Biochemist: The target is an actinomycete polyketide cyclase/dehydrase/lipid transport protein: MTRDSRHISVTIERPAADVYTYAADPSNLPQWAAGLANSAVEFDDGEWVAESPMGRVRVSFARRNDFGVLDHTVTLPSGESVFNPLRVISYGDSCEVVFTVRRRPSMTEAEFDSDADAVSRDLASLKRRCEAH

The starting binder is a nanobody: EVQLVESGGGLVQTGDSLRLSCAASGSISRIYLMAWFRQAPGKQRELVARVSRGGSTDYADFAKVRFTISRDTAKQTVYLQMSSLRPEDTAVYYCAVLKLAKTYWGQGTQVTVSS

Modelled complex:
């Protein structure tokens, strides 16, 4: 199995603790995890379930922590799961937010590039939201 | 926001084939499932087929033999190849995607199969 990853990052001009607190707060999740906004119910701390016309989806976040870890796993109705590593890394008075995109064996380079570009756009949006206040 | 643009619907005759397309754009990261639904006049919207990022497919019973769903992940586009069409297949066909845990819908494309 060929293991290919890209670590897509953005620098946010706010302290890591502040960015983590914002991103991990349930009231702010719709800002960067928009799919959870109105269709999902948290049934345990960091554990979400959404019933959808396409089947049941589960989302499991890393527990609250002091290490900037926002990793989450999405479980699809098929039982297939997707792990999304997401980290807030201290950098002086700023931080770097890193999302790891993993290439599936069936992906072409162009498909992998497309996924990476999409994540980069989402991180840019998170940066704007964090810096706006 | 995810935007969905369907195309490929139209008026055809019994026995014809038709290929529907739906392109997703906008905030498209973490689209995990893409699907086609249909709604005939006076009926509830029903799943036709869905496909995961990994290529796993699931079909409604009426679609298993005659319809094929596929996706082009690089273009974030989902297709429905319909063959041996029957008047009973007349419906508005809707594209849907699952981004994280939320479903987004297209506006639909009409398929009409005449006798």
């Amino acid at each position: 199995m060929t293991r290919d990853s890209r670590h897509i990052s953005v620098t946010i001009e706010r302290p890591a603790a502040d960015v983590y607190t914002y991103a991990a707060d349930p009231s702010n999740l719709p800002q960067w995890a928009a799919g959870l906004a109105n269709s999902a119910v948290e049934f345990d701390d960091g554990e979400w379930v959404a019933e959808s016309p396409m089947g049941r989806v589960r989302v499991s976040f890393a527990r609250r922590n002091d290490f900037g870890v926002l990793d989450h796993t999405v479980t699809l109705p098929s039982g297939e799961s997707v792990f999304n590593p997401l980290r807030v890394i201290s950098y002086g008075d700023s931080c770097e937010v890193v999302f790891t995109v993993r290439r599936r064996p069936s992906m072409t380079e162009a498909e992998f590039d497309s996924d990476a570009d999409a994540v980069s756009r989402d991180l840019a949006s998170l940066k704007r939201r964090c810096e706006a206040h | 926001e995810v935007q969905l643009v369907e195309s490929g619907g139209g008026l055809v005759q019994t026995g014809d084939s038709l290929r529907l397309s739906c392109a997703a754009s906008g905030s498209i990261s973490r689209i995990y499932l893409m699907a086609w639904f249909r709604q005939a006049p006076g009926k509830q919207r029903e799943l036709v087929a869905r496909v995961s990022r990994g290529g796993s497919t699931d079909y409604a019973d009426f679609a298993k033999v005659r319809f094929t769903i596929s996706r082009d992940t690089a273009k974030q586009t989902v297709y429905l190849q319909m063959s041996s069409l029957r008047p009973e297949d007349t419906a508005v066909y809707y594209c849907a995607v699952l981004k994280l845990a939320k479903t987004y819908w297209g506006q639909g494309t009409q398929v009409t199969v005449s006798s």

How does it sit?

Structural biologist: Numbering each chain sequentially, binder L33, A35, F37, L98 and W105 gather around target P53 and M54. CDR1 reaches target V74, L76 and D122, CDR2 meets E80 and D115, and CDR3 extends to G35 and L36. All structures and binding outcomes here are computed, not measured.

Biochemist: Binder T103, in CDR3, rests against target P53. Tell me whether T103W affects binding.

Structural biologist: It seems to: predicted binding weakens sharply. No reliable pose emerges, perhaps because the indole is too bulky for this spot.

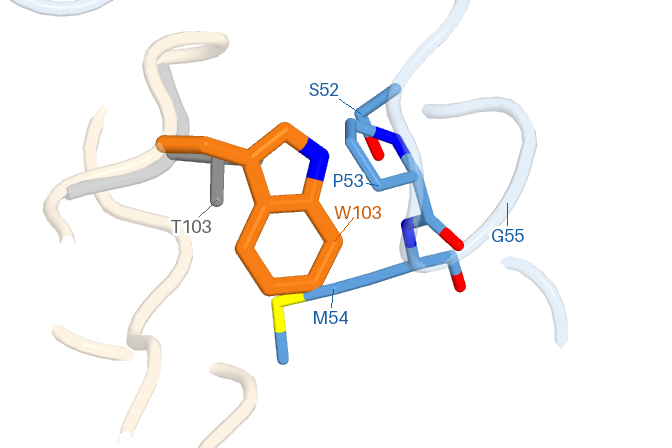
T103W overlaid on the baseline pose near target P53 and M54, with the old side chain gray, the new one orange and target residues blue. These views use one predicted model apiece and draw its polar contacts as dashes; the discussion ignores those that don't recur across predictions.

Biochemist: Binder R53, in CDR2, forms a salt bridge with target D115 and lies near target R104. Is R53V expected to enhance or reduce affinity?

Structural biologist: It's expected to enhance it, and this becomes the baseline. Valine packs against target R104, and the backbone of binder G54 gains a hydrogen bond to target E80. Removing the repulsion between two arginines probably outweighs losing the salt bridge.

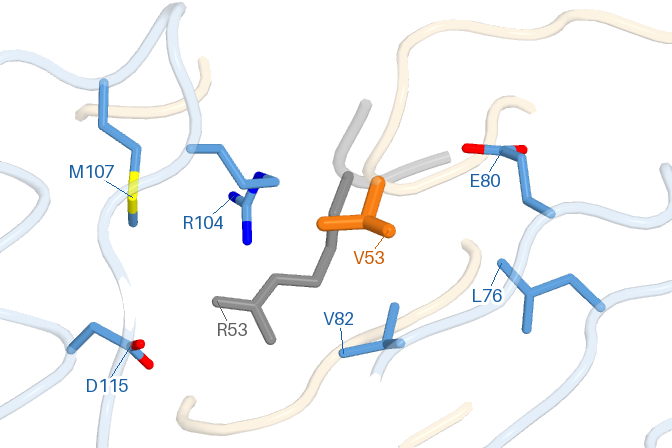
R53V with target E80, R104 and D115.

Biochemist: Next door, binder S52 hydrogen-bonds to target E80. Does S52Y compromise recognition?

Structural biologist: No, predicted recognition is about the same, so serine stays. Tyrosine lies against target L76, P77 and S78, apparently trading the hydrogen bond for packing of similar worth.

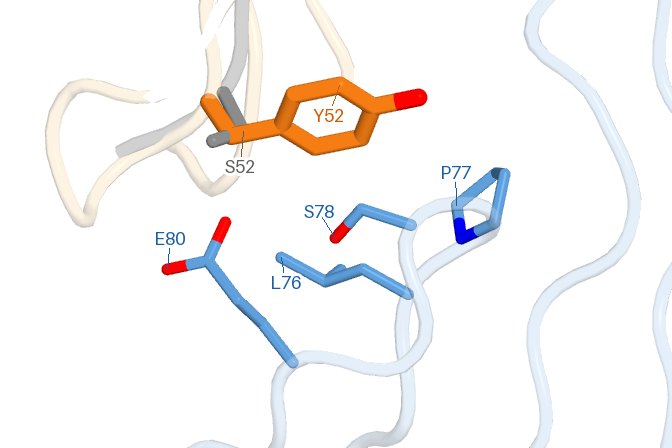
S52Y with target L76, P77, S78 and E80.

Biochemist: Binder L98, in CDR3, nestles against target M54 and V57. Is L98F favourable or unfavourable?

Structural biologist: Strongly unfavourable in the prediction. The complex can't be placed with confidence. A rigid, flat ring may not fit where the smaller leucine does.

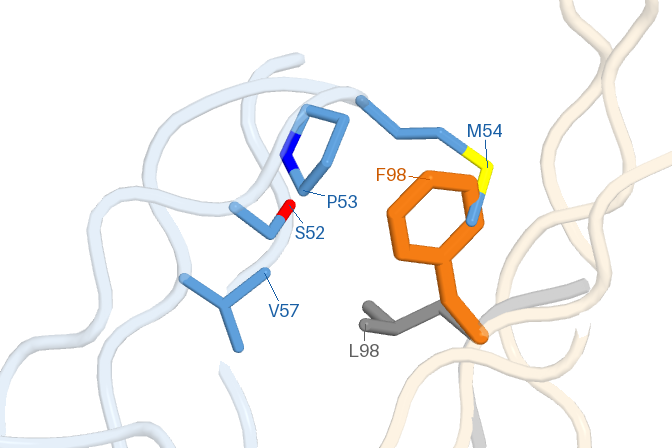
L98F overlaid on the baseline pose near target M54 and V57.

Biochemist: Binder R50, in CDR2, hydrogen-bonds to the backbone of target M54 and touches M54 and P77. Up, down or flat after R50E?

Structural biologist: Predicted binding is far down, with no dependable pose. Glutamate is shorter, oppositely charged and unable to donate that hydrogen bond, any of which could matter.

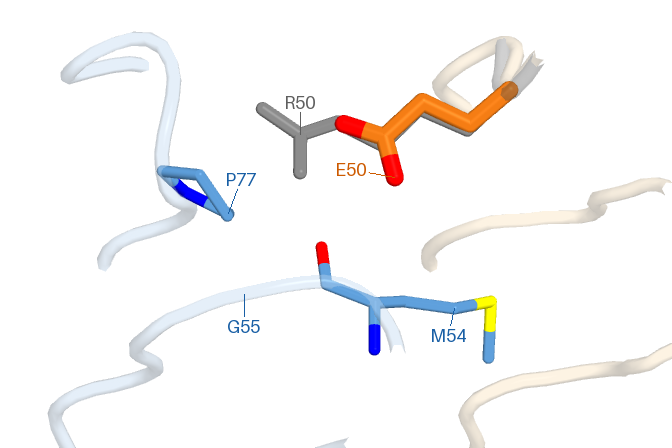
R50E overlaid on the baseline pose near target M54, G55 and P77.

Biochemist: Binder A101, in CDR3, contacts target L36. Does A101G affect binding?

Structural biologist: It doesn't appear to in the model, so we keep alanine. Glycine makes a backbone hydrogen bond to target S39, while binder K99 loses a salt bridge to target D122. The methyl group seems dispensable.

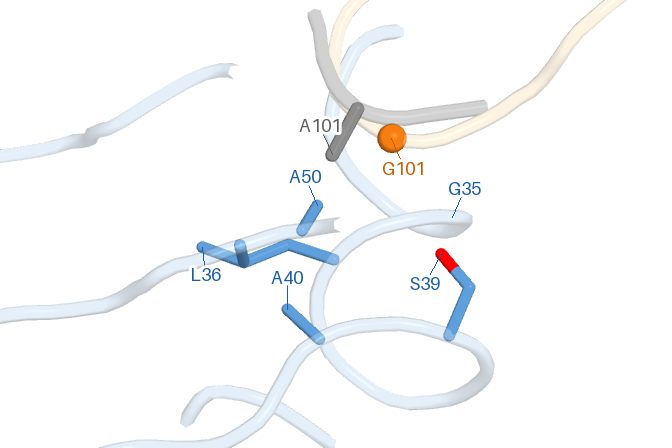
A101G with target G35, L36 and S39.

Biochemist: In this baseline, binder R30 in CDR1 hydrogen-bonds to target N84, packs against F99 and pairs with D115, while binder T103 touches target M54. Would R30F with T103W enhance or reduce affinity?

Structural biologist: The pair is expected to reduce it greatly, and yields no credible pose. Phenylalanine can't make arginine's polar contacts, but T103W alone already fares badly in the starting design, so we can't judge R30F separately.

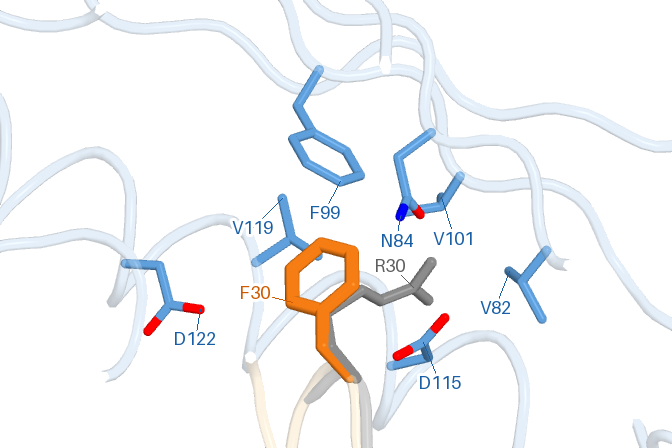
R30F overlaid on the baseline pose near target N84, F99 and D115.

Biochemist: Binder V97, in CDR3, only grazes target M54. Does V97R compromise recognition?

Structural biologist: Yes, predicted recognition suffers badly, and the placement becomes uncertain. So slight a contact doesn't explain that. Possibly a long, charged side chain disturbs the base of the loop.

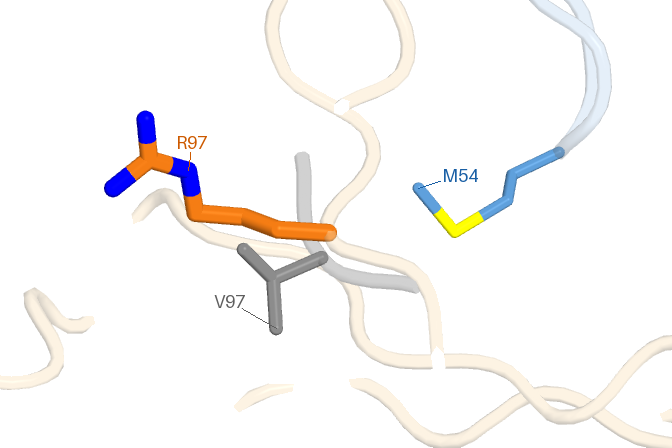
V97R overlaid on the baseline pose near target M54.

Biochemist: Back to binder A101, against target L36. Is A101M favourable or unfavourable?

Structural biologist: Neither; it looks neutral in the prediction, and the baseline stands. Methionine reaches into a largely hydrophobic patch including target L36, W48, A50, V57 and V59, and its backbone bonds to G35. Meanwhile binder R30 loses its bonds to target N84 and D115, which may cancel the gain. More contact needn't make a better design.

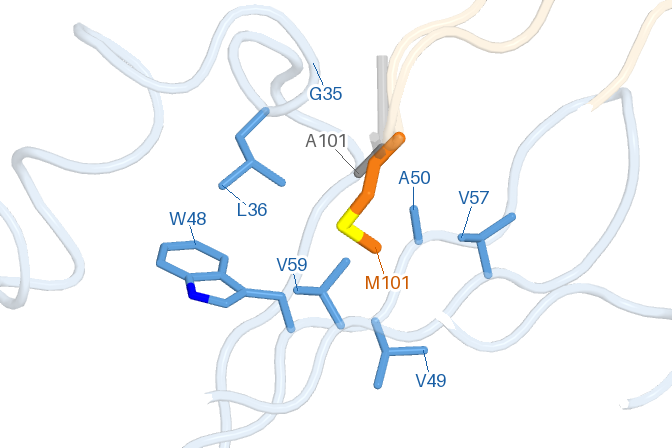
A101M with target L36, W48, A50, V57 and V59.

Biochemist: Binder L33, in CDR1, sits against target M54 and P77, and binder L98 against M54 and V57. Up, down or flat after L33V with L98W?

Structural biologist: Steeply down, as computed, with no trustworthy pose. Given L98F, I suspect the large ring at 98, though neither swap is isolated.

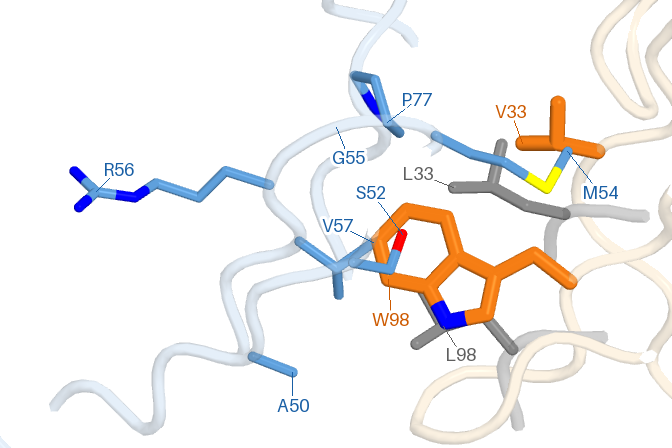
L33V and L98W with target M54, V57 and P77.

Biochemist: Take binder L33 alone, with those same contacts to target M54 and P77. Does L33A affect binding?

Structural biologist: It seems to: predicted binding improves, giving a new baseline. Alanine hardly reaches target M54, and the pose shifts. Binder S27 and S29 give up their hydrogen bonds to target D122, while binder I28 meets target E111 and the S29 backbone bonds to target S114. Trimming the leucine may let the nanobody settle differently along that helix.

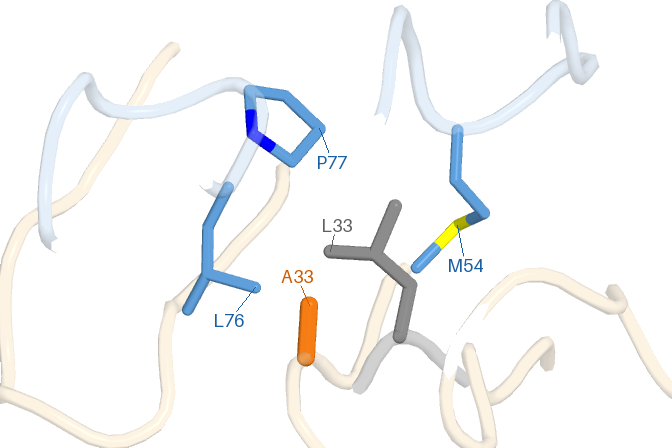
L33A with target M54, L76 and P77.

Biochemist: Binder I31, in CDR1, brushes target R104, and binder R50 still holds the backbone of target M54. Would I31L with R50K enhance or reduce affinity?

Structural biologist: A large reduction is expected, and no convincing pose remains. Lysine keeps the charge but lacks arginine's reach and flat hydrogen-bonding group. That would fit with R50E, although I31L could also be responsible.

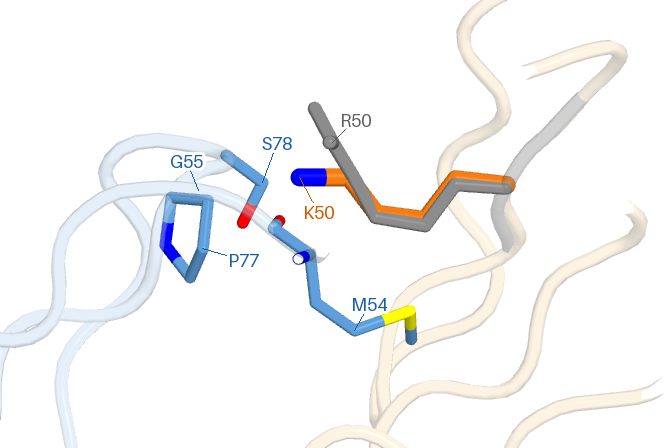
R50K overlaid on the baseline pose near target M54, G55 and P77.

Biochemist: Binder K102, in CDR3, makes only glancing contact with target G35 and S39. Does K102M compromise recognition?

Structural biologist: Yes, severely in the prediction, which finds no secure placement. The contacts offer no clear explanation.

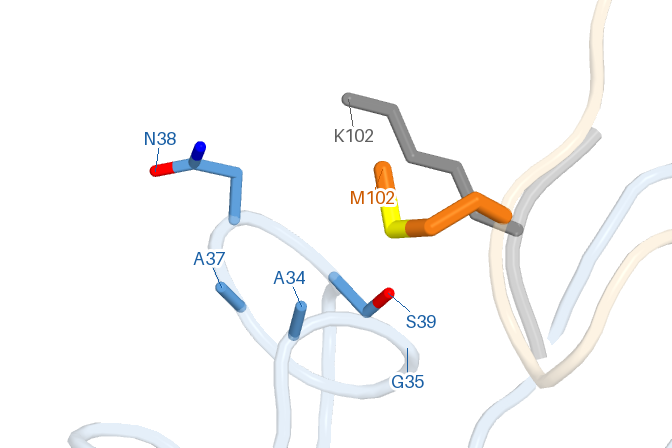
K102M overlaid on the baseline pose near target G35 and S39.

Biochemist: Binder Y32, in CDR1, leans on target V74 and L76. Is Y32N favourable or unfavourable?

Structural biologist: It's predicted to be very unfavourable. Asparagine keeps target L76 but loses V74. CDR3 gains backbone bonds to target G35, but binder I28, S29 and Q76 lose contacts with target E111 and S114. A small polar group is probably a poor cover for this hydrophobic patch.

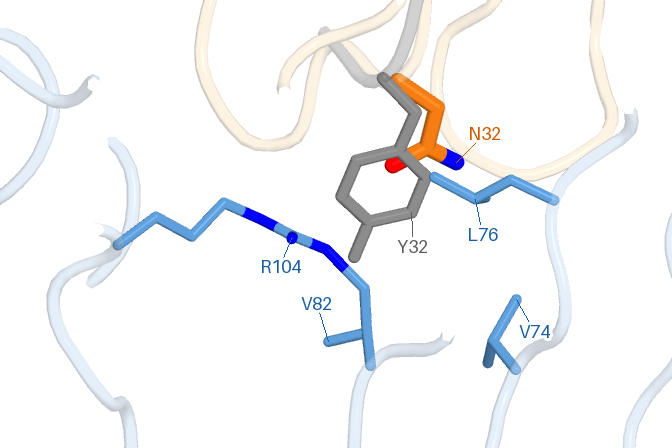
Y32N with target V74 and L76.

Biochemist: Binder Y32 has those same contacts, and the backbone of binder G54, in CDR2, bonds to target E80. Up, down or flat after Y32F with G54L?

Structural biologist: Predicted binding is up, and both swaps are kept. Phenylalanine stays on target V74 and L76, suggesting the ring matters more than the hydroxyl. Leucine adds packing against target L76, E80 and R104, plausibly extending the same nonpolar contact. We can't divide the credit between them.

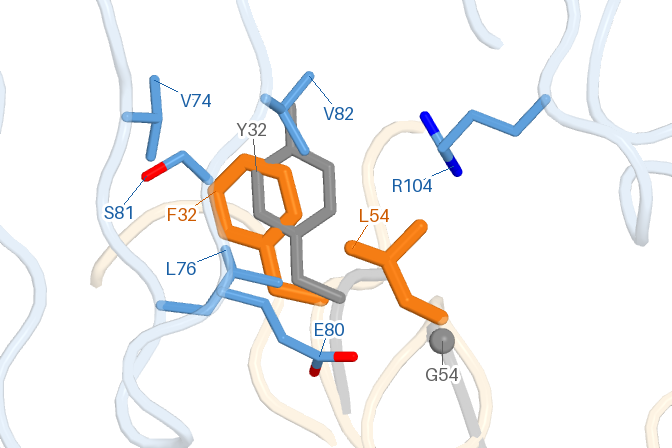
Y32F and G54L with target V74, L76, E80 and R104.

Biochemist: Which design is best overall?

Structural biologist: That one, carrying Y32F, L33A, R53V and G54L. It has a confidently modelled interface and is predicted to bind far better than the start. Its sequence is: EVQLVESGGGLVQTGDSLRLSCAASGSISRIFAMAWFRQAPGKQRELVARVSVLGSTDYADFAKVRFTISRDTAKQTVYLQMSSLRPEDTAVYYCAVLKLAKTYWGQGTQVTVSS

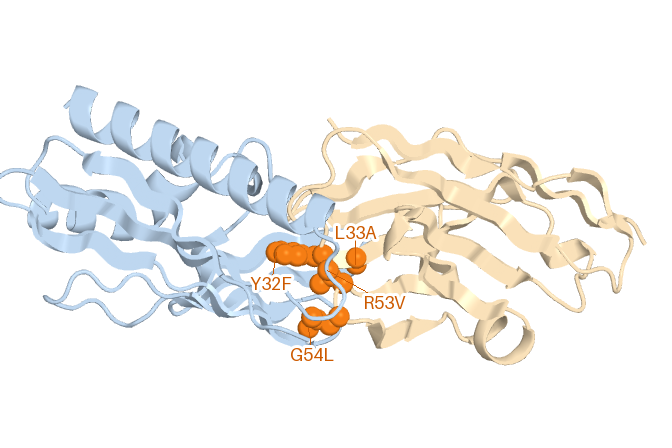
The final complex, target pale blue and binder pale orange, with side chains that differ from the start as orange spheres.

Biochemist: So what does this target want from a binder?

Structural biologist: The predictions favour a close fit around target P53 and M54, supplied by binder A35, F37, L98, T103 and W105, with arginine at 50 bonding to the M54 backbone. Binder 33 does better as alanine than leucine. Around target V74, L76 and R104, they favour nonpolar side chains: an aromatic ring at binder 32 and valine at 53, with leucine at 54 supported only alongside Y32F.

Polar contacts complete the modelled interface. Binder S52 and S56 bond to target E80, binder R30 pairs with target D122, and binder R71 and Q76 engage target E111. Binder 52 tolerates tyrosine, and 101 glycine or methionine, without predicted gain.

The predictions argue against large rings at binder 98 or 103, a small polar residue at 32, an acid at 50 and a positive charge facing target R104. They also favour keeping binder V97 and K102, even though both have so little contact with the target.